# Designing a minibinder for a winged helix DNA-binding protein

Our target is a winged helix DNA-binding protein from Hyphomicrobiales.

Target sequence: MENERSRSRETIGQIITNVARLWRRTANERLDRCGLSHAMAMPLLALWQLGREARQGAVAEQAGLEGPSLVRLIDLLVAEGLVARREDPSDRRAKIVSLTKEGEARMKTINAVLAELRHELVSLIGDEELETASAVLRRIQTELANKLGDG

Starting binder: SRRRAIKIVARAILIFAEILRRDGDEDVLDLDEELIDKIARGEPVTYEELERFFSKNPEMLRYIINFLREMAKHDPDYKEAYDLAKEFE

This is the structural model for those sequences.
Amino acid sequence: MENERSRSRETIGQIITNVARLWRRTANERLDRCGLSHAMAMPLLALWQLGREARQGAVAEQAGLEGPSLVRLIDLLVAEGLVARREDPSDRRAKIVSLTKEGEARMKTINAVLAELRHELVSLIGDEELETASAVLRRIQTELANKLGDG
Amino acid sequence: SRRRAIKIVARAILIFAEILRRDGDEDVLDLDEELIDKIARGEPVTYEELERFFSKNPEMLRYIINFLREMAKHDPDYKEAYDLAKEFE
């Protein structure tokens, strides 16, 4: 009893970390296999979250990327017609980046590929088991968010 | 097979209905909630039901075709689904 509880406490953090890492790897491989580049997906998501248009520096911050890495990715997205770039009229040294219609469509395709991957994963799990696991993870997520919000 | 392709296309409707609702783009679509619920329940869908749905939702059809094209790069079942979806274009 005590050893089982102690073992669960020791492994739950490792399990969460490993699942998150494996999910990211699997999702990235699926996107790359479909020709959708997971690296380019990050700035597209960041632009969507910022209202589909933002200063390039804000996109880097939102995406958690260094400025030079973001510039390189934005160049690629512009070349593919997924993002447009222009000078900020209030500061000519700043760049504004925005999603094109094709960029929005690409983001929806990315989300659909990932939705199908999630379906493949959970289809191997019984409904009751999945509901229980989800409830436990949501409770953990809430508690962690509360601890971090103590600021 | 054609039955499998219909099932894949029908499931894509479910996927994109969710994405569009979450993204706030639902207003531009004429969604057949009865058909979507039918798909969610796993009930068989006919070619004619798909045809009627896509005639009212050409933008979703474009999204679905794009998705199926990318999935088909690595899965032959999605190639058949892509070909089927193109019939509605």

Every structure and binding outcome here is a computational prediction, not a measurement.

## Phe16Ser, Asp23Phe and Asp25Tyr

We begin around the binder's first helix. Phe16 rests against the target's Lys108 and Ala112. Both aspartates form salt bridges with that lysine, and Asp23 also touches target Trp48.

Predicted affinity decreases sharply. No reliable pose emerges, possibly because Lys108 loses its aromatic and acidic partners together. The starting binder remains the running best.

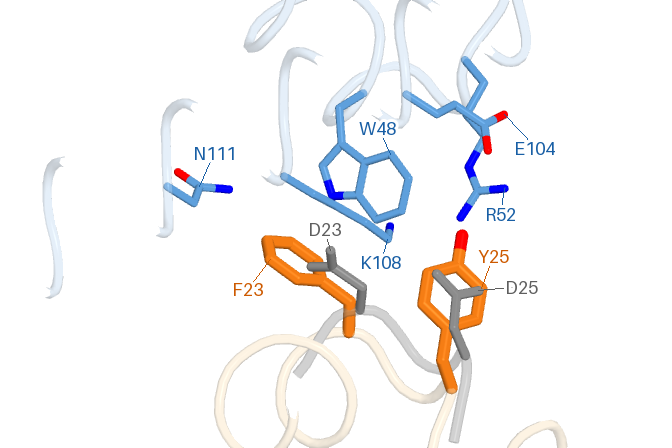
Asp23Phe and Asp25Tyr overlaid on the earlier pose near target Trp48 and Lys108, with old side chains gray, new ones orange and target residues blue. The close-ups each come from a single predicted structure, whose polar contacts are dashed; the discussion ignores those that don't recur across predictions.

## Leu20Pro, Phe67Lys and Tyr78Trp

Leu20 touches target Lys108, Phe67 covers target Ala112 and Val113, and Tyr78 hydrogen-bonds to target Glu116.

This design is far less likely to bind, by the model, and cannot be placed with confidence. Proline may break the helix, while lysine would bring charge onto a nonpolar patch.

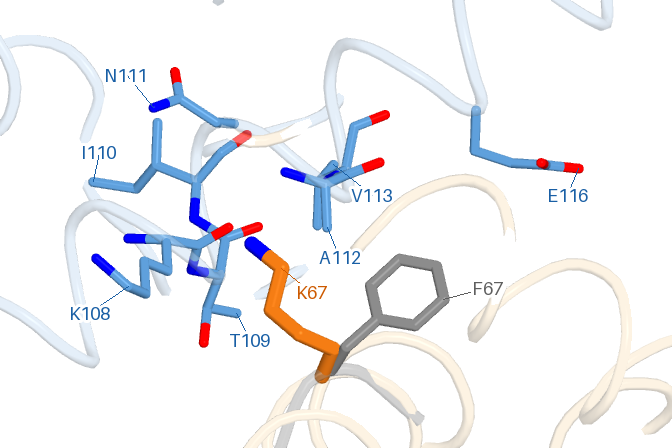
Phe67Lys overlaid on the earlier pose near target Ala112 and Val113.

## Ile64Val, His74Leu and Glu89Gln

Only His74, on the binder's fourth helix, steadily touches the target, at Arg33 and Cys34.

Predicted affinity increases, and this becomes the running best. Leu74 additionally reaches target Arg30, and binder Lys73 hydrogen-bonds to the Cys34 backbone, although binder Asp23 loses its salt bridge. Leucine plausibly suits the cysteine and the arginines' hydrocarbon stems, but we cannot isolate its contribution.

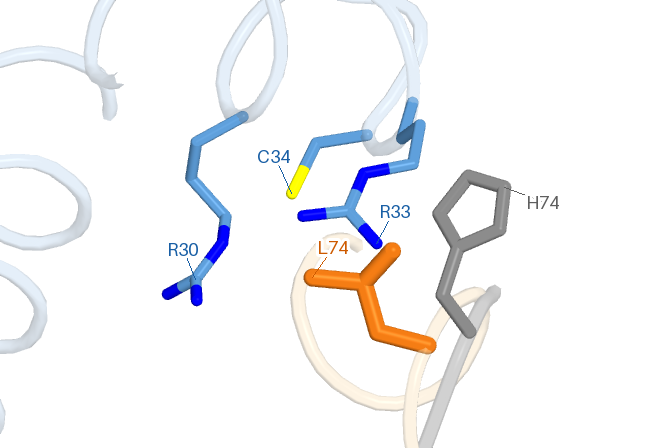
His74Leu beside target Arg30, Arg33 and Cys34.

## Leu29Phe, Asn66Asp and Glu70Ala

On the same helix, Glu70 lies against target Leu36 and Thr109, and Asn66 grazes that threonine. Leu29, in a loop, has no lasting target contact.

The combination is computed to be favorable, so we carry it forward. Ala70 lightly touches target Cys34, Leu36, Thr109 and Val113, while contacts at the other two positions stay as they were. A small, uncharged residue may fit this mostly nonpolar spot better.

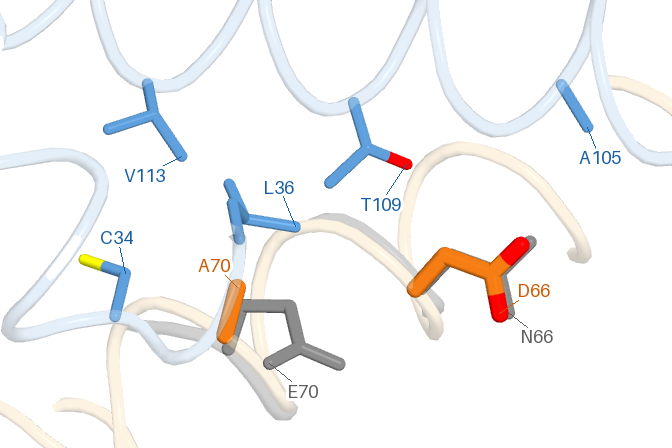
Glu70Ala and Asn66Asp near target Leu36, Thr109 and Val113.

## Ala70Leu, Lys73Leu and Leu74Met

All three binder positions border target Cys34, with Leu74 also meeting target Arg30 and Arg33.

Here predicted affinity decreases steeply. Leu73 and Met74 keep their predecessors' partners, while Leu70 presses on target Cys34 and Leu36. Crowding at position 70 is possible, though the contacts hardly explain so large a drop.

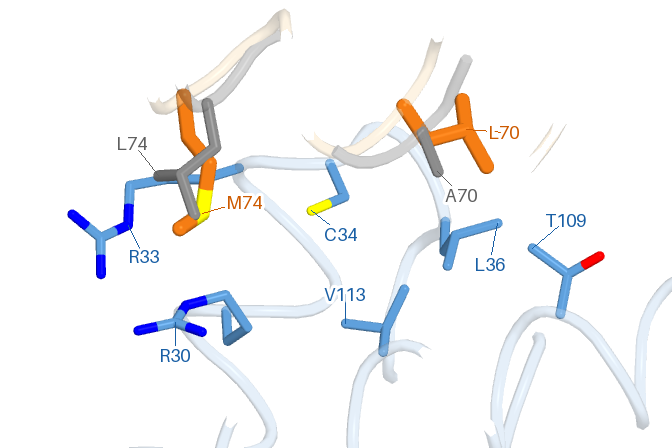
Leu74Met and Ala70Leu near target Arg33, Cys34 and Leu36.

## Arg22Glu, Asp23Tyr and Tyr78Ile

Arg22 sits near the like charge of target Arg118, Asp23 touches target Trp48, and Tyr78 hydrogen-bonds to target Glu116.

Predicted affinity is essentially unchanged, and the running best stands. Tyr23 retains Trp48 and adds a backbone hydrogen bond with target Arg52, while Glu22 and Ile78 make no steady contact. Gains and losses may cancel.

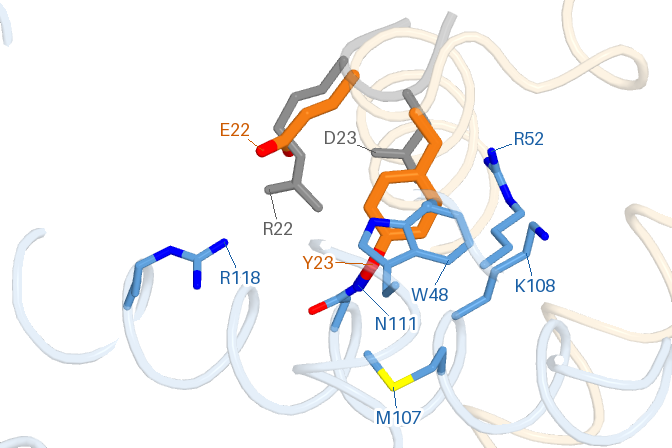
Asp23Tyr and Arg22Glu near target Trp48, Arg52 and Arg118.

## Phe16Glu, Tyr63Pro and Asp66Leu

The rings of Phe16 and Tyr63 both meet target Lys108, along with target Ala112 and Ala105 respectively. Asp66 brushes target Thr109.

This set is computed to be strongly unfavorable. Glu16 scarcely reaches Ala112, Pro63 loses contact, Leu66 touches only lightly, and binder Asp25 loses its salt bridge. Removing both rings probably strips away useful packing, and proline may distort the helix.

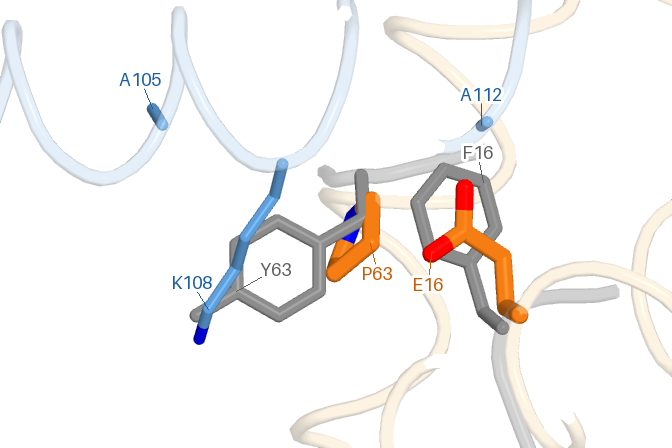
Phe16Glu and Tyr63Pro near target Ala105, Lys108 and Ala112.

## Arg62Tyr, Asp66Thr and Leu74Gln

Along the fourth helix, Arg62 skims target Lys101, Glu102 and Ala105, and Asp66 skims target Thr109. Leu74 rests on target Arg30, Arg33 and Cys34.

By the model, this design is less likely to bind. Yet Tyr62 settles against Ala105, Thr66 against Thr109, and Gln74 keeps leucine's partners. Perhaps a polar amide suits that last patch poorly.

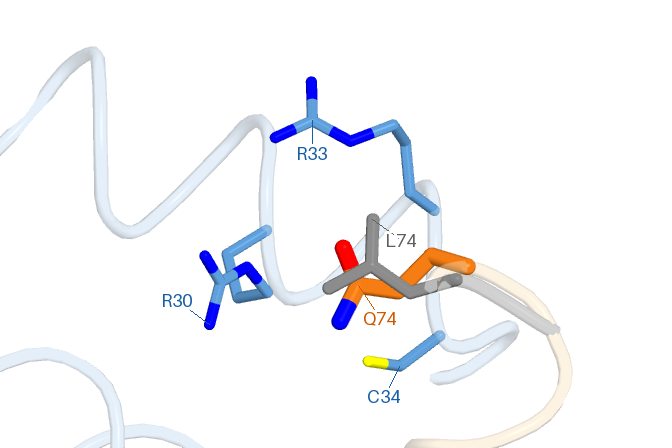
Leu74Gln beside target Arg30, Arg33 and Cys34.

## Arg11Lys, Ile19Arg and Leu20Tyr

Back on the first helix, Arg11 forms a salt bridge with target Glu116 and touches target His119. Ile19 meets target Asn111 and Ala112, and Leu20 grazes target Lys108.

Predicted affinity decreases. Lys11 and Tyr20 make no steady contact, while Arg19 loses Ala112 and approaches target Arg118. Lost packing and charge repulsion may both contribute.

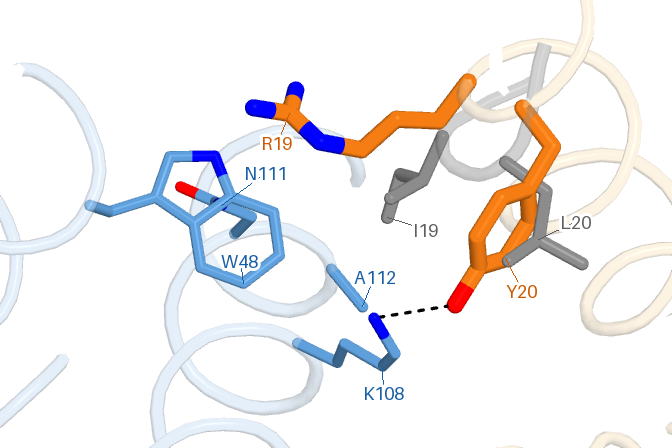
Ile19Arg and Leu20Tyr near target Lys108, Asn111 and Ala112.

## Asp23Ile, Tyr63Gln and Met71Glu

Asp23 touches target Trp48, Tyr63 covers target Ala105 and Lys108, and Met71 lies against target Val113 and Glu116.

The result is much less likely to bind, by the model, and has no dependable pose. Glutamate at 71 could repel Glu116, and losing the tyrosine ring could add to the cost.

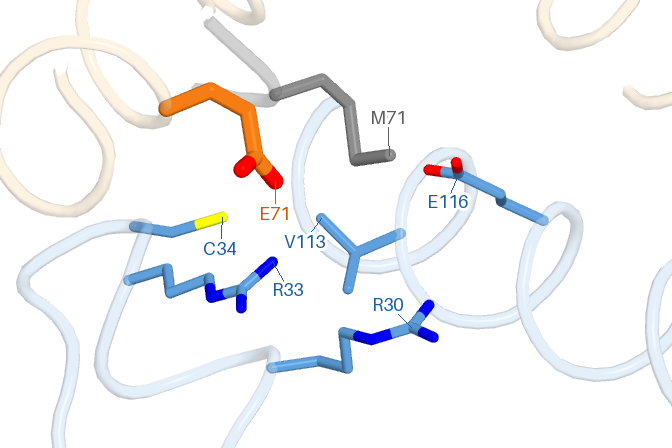
Met71Glu near target Val113 and Glu116.

## Phe16Ile, Leu20Met and Asp66Thr

Phe16 spans target Lys108 and Ala112, while Leu20 and Asp66 just reach target Lys108 and Thr109 respectively.

These substitutions are computed to be unfavorable. Met20 behaves like leucine and Thr66 makes firmer contact, but Ile16 only grazes Ala112. Position 16 seems to need the ring's reach as well as its nonpolar character.

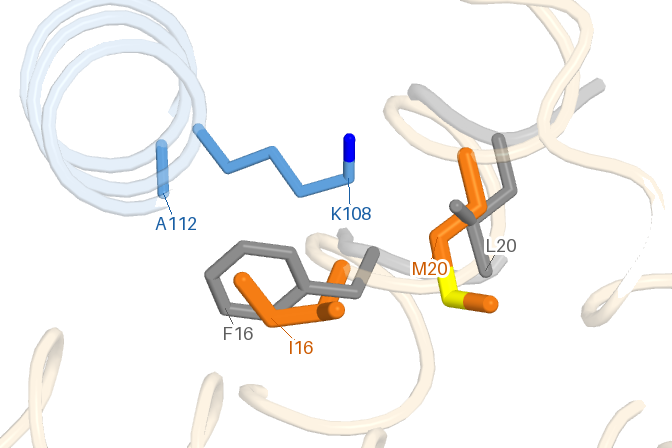
Phe16Ile and Leu20Met beside target Lys108 and Ala112.

## Arg22Phe, Asp66Glu and Ala70Gly

Arg22 neighbors target Arg118, Asp66 brushes target Thr109, and Ala70 sits lightly among target Cys34, Leu36, Thr109 and Val113.

We see a large decrease in predicted affinity. Phe22 finds no steady partner, Glu66 still brushes Thr109, and Gly70 retains only a faint touch on Cys34. Glycine may both leave a gap and loosen the helix.

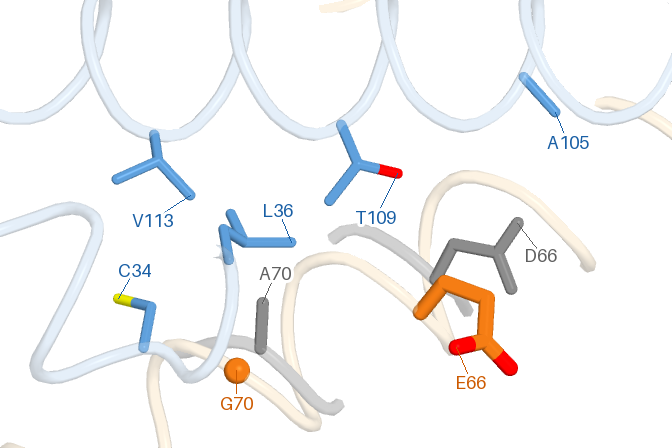
Ala70Gly and Asp66Glu near target Cys34, Leu36 and Thr109.

## Asp23Ser, Asp25Glu and Asp75Ser

Asp23 touches target Trp48, and Asp25, in the following loop, pairs with target Lys108. Asp75 has no steady target contact.

This design is more likely to bind, by the model, and becomes the running best. Glu25 forms salt bridges with both Arg52 and Lys108 of the target, despite nearby target Glu104, and Ser23 grazes Trp48 and Arg52. Binder Arg11 and Lys73 regain hydrogen bonds. Glutamate's extra reach may help, though the serines could share the credit.

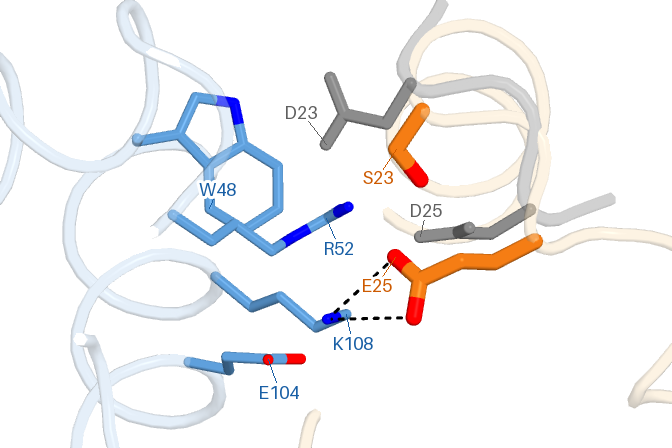
Asp25Glu and Asp23Ser near target Trp48, Arg52, Glu104 and Lys108.

## Asp66Tyr, Ala70Met and Lys73Arg

Asp66 and Ala70 both graze target Thr109, while Lys73 lies against target Cys34 and hydrogen-bonds to its backbone.

The change is computed to be unfavorable. Tyr66 gains a hydrogen bond to target Arg106, but Arg73 loses the backbone bond. Met70 presses on target Cys34 and Leu36 as leucine did, again suggesting limited room.

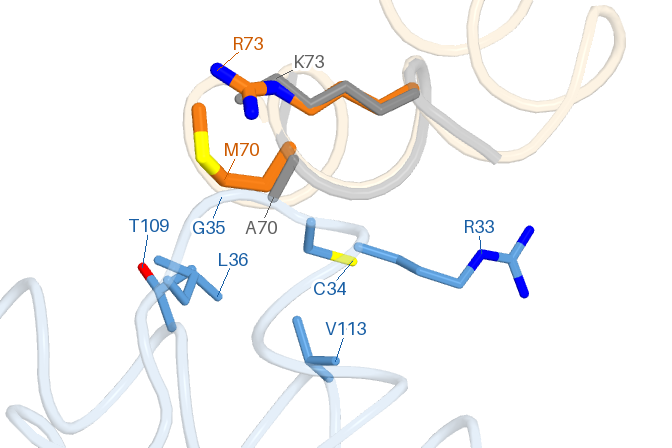
Lys73Arg and Ala70Met near target Cys34 and Leu36.

## Arg11Lys, Ile19Val and Leu74Val

Arg11 engages target Glu116 and His119, Ile19 meets target Asn111 and Ala112, and Leu74 covers target Arg30, Arg33 and Cys34.

Predicted affinity holds about level, so we keep the running best. Val19 preserves its contacts, Val74 loses Arg30, and Lys11 disengages. Binder Glu18 now bonds with target Arg118 and His119, which may compensate.

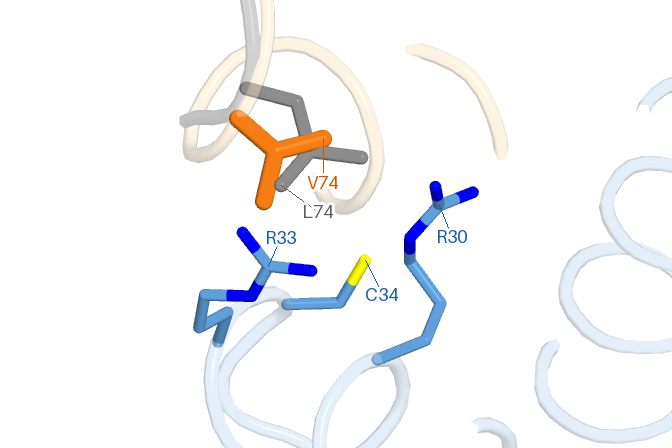
Leu74Val beside target Arg30, Arg33 and Cys34.

## Ser23Asp, Leu74Phe and Tyr78Arg

Ser23 skims target Trp48 and Arg52, Leu74 sits on target Arg30, Arg33 and Cys34, and Tyr78 hydrogen-bonds to target Glu116.

Binding becomes less likely, by the model. Asp23 leans on Trp48 and Arg78 forms a salt bridge with Glu116, but Phe74 loses Arg30 and binder Lys73 loses its hydrogen bond. A rigid ring may fit awkwardly at 74.

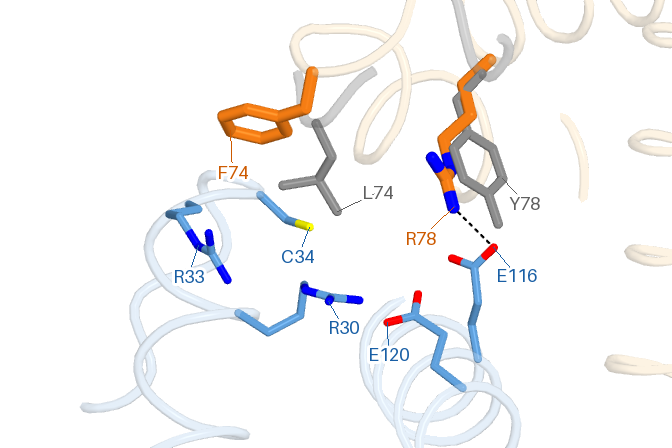
Leu74Phe and Tyr78Arg near target Arg33, Cys34 and Glu116.

## Tyr63Asp, Lys73His and Leu74Phe

Tyr63 rests on target Ala105 and Lys108, while Lys73 and Leu74 both contact target Cys34.

Predicted affinity decreases with this trio. Asp63 pairs with Lys108, but binder Glu25 loses that same partner. His73 lacks the backbone hydrogen bond, and Phe74 leaves Cys34. Exchanging salt bridges apparently cannot repay the lost contacts.

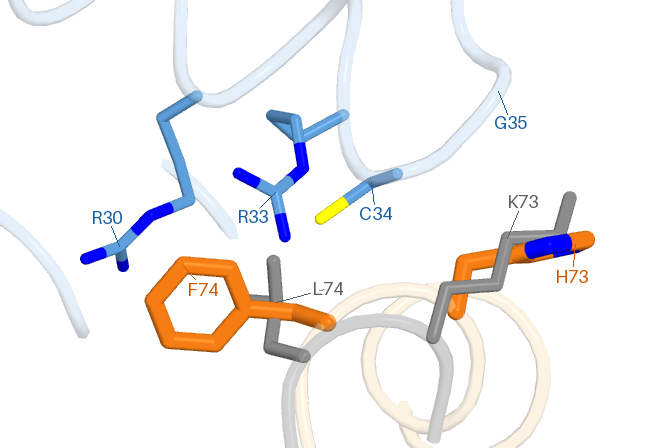
Leu74Phe and Lys73His near target Arg30, Arg33 and Cys34.

## Phe16Ile, Ala70Gly and Met71Glu

Phe16 covers target Lys108 and Ala112, Ala70 lightly meets the patch around target Leu36, and Met71 touches target Val113 and Glu116.

Together, the substitutions are computed to be highly unfavorable, leaving no trustworthy pose. Reduced packing, a more flexible helix and an acid near Glu116 could all contribute.

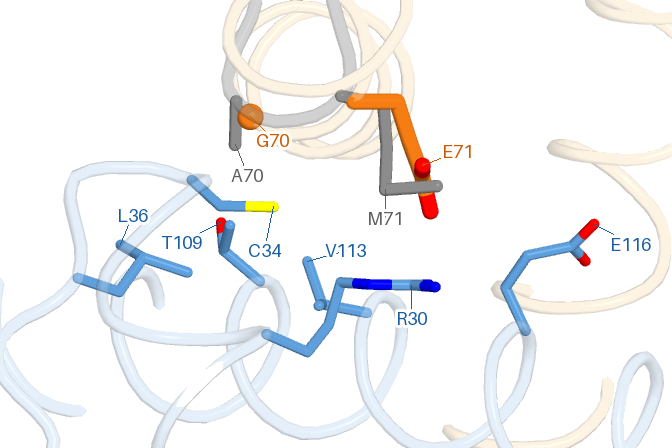
Met71Glu and Ala70Gly overlaid on the earlier pose near target Leu36, Val113 and Glu116.

## What this target wants from a binder

The overall best design carries Asp23Ser, Asp25Glu, Leu29Phe, Ile64Val, Asn66Asp, Glu70Ala, His74Leu, Asp75Ser and Glu89Gln. By the model, it is far more likely to bind than the start, and its interface is confidently predicted.

Final binder: SRRRAIKIVARAILIFAEILRRSGEEDVFDLDEELIDKIARGEPVTYEELERFFSKNPEMLRYVIDFLRAMAKLSPDYKEAYDLAKEFQ

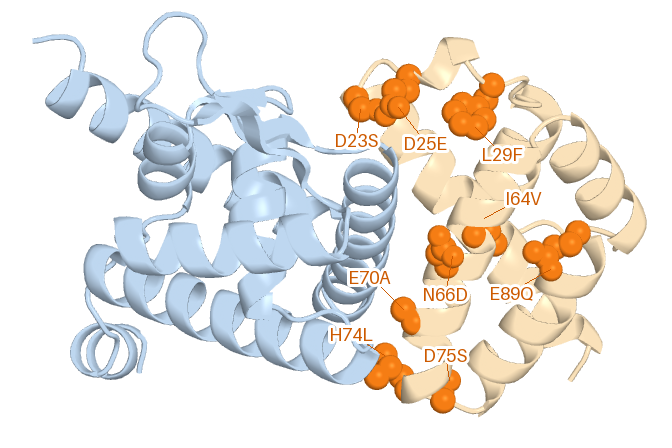
The final complex, with the target pale blue, the binder pale orange and side chains that differ from the start as orange spheres.

Because substitutions come in groups, our lessons about single positions are inferences. The predictions favor a nonpolar face against the target helix from Ala105 to Glu116: aromatic rings at binder positions 16, 63 and 67, branched aliphatic residues at 15 and 19, and methionine at 71. Near target Cys34, they favor alanine at 70 and leucine at 74, where valine also appears tolerable.

Around this core, they favor binder Glu25 between target Arg52 and Lys108, and binder Lys73 at the target's Cys34 backbone. Binder Arg11 and Tyr78 engage target Glu116, though each is replaced in one design with little net predicted change.

The predictions argue against proline or glycine in the contacting helices, charge at binder positions 16, 19, 63, 67 or 71, bulk at 70, and glutamine or phenylalanine at 74.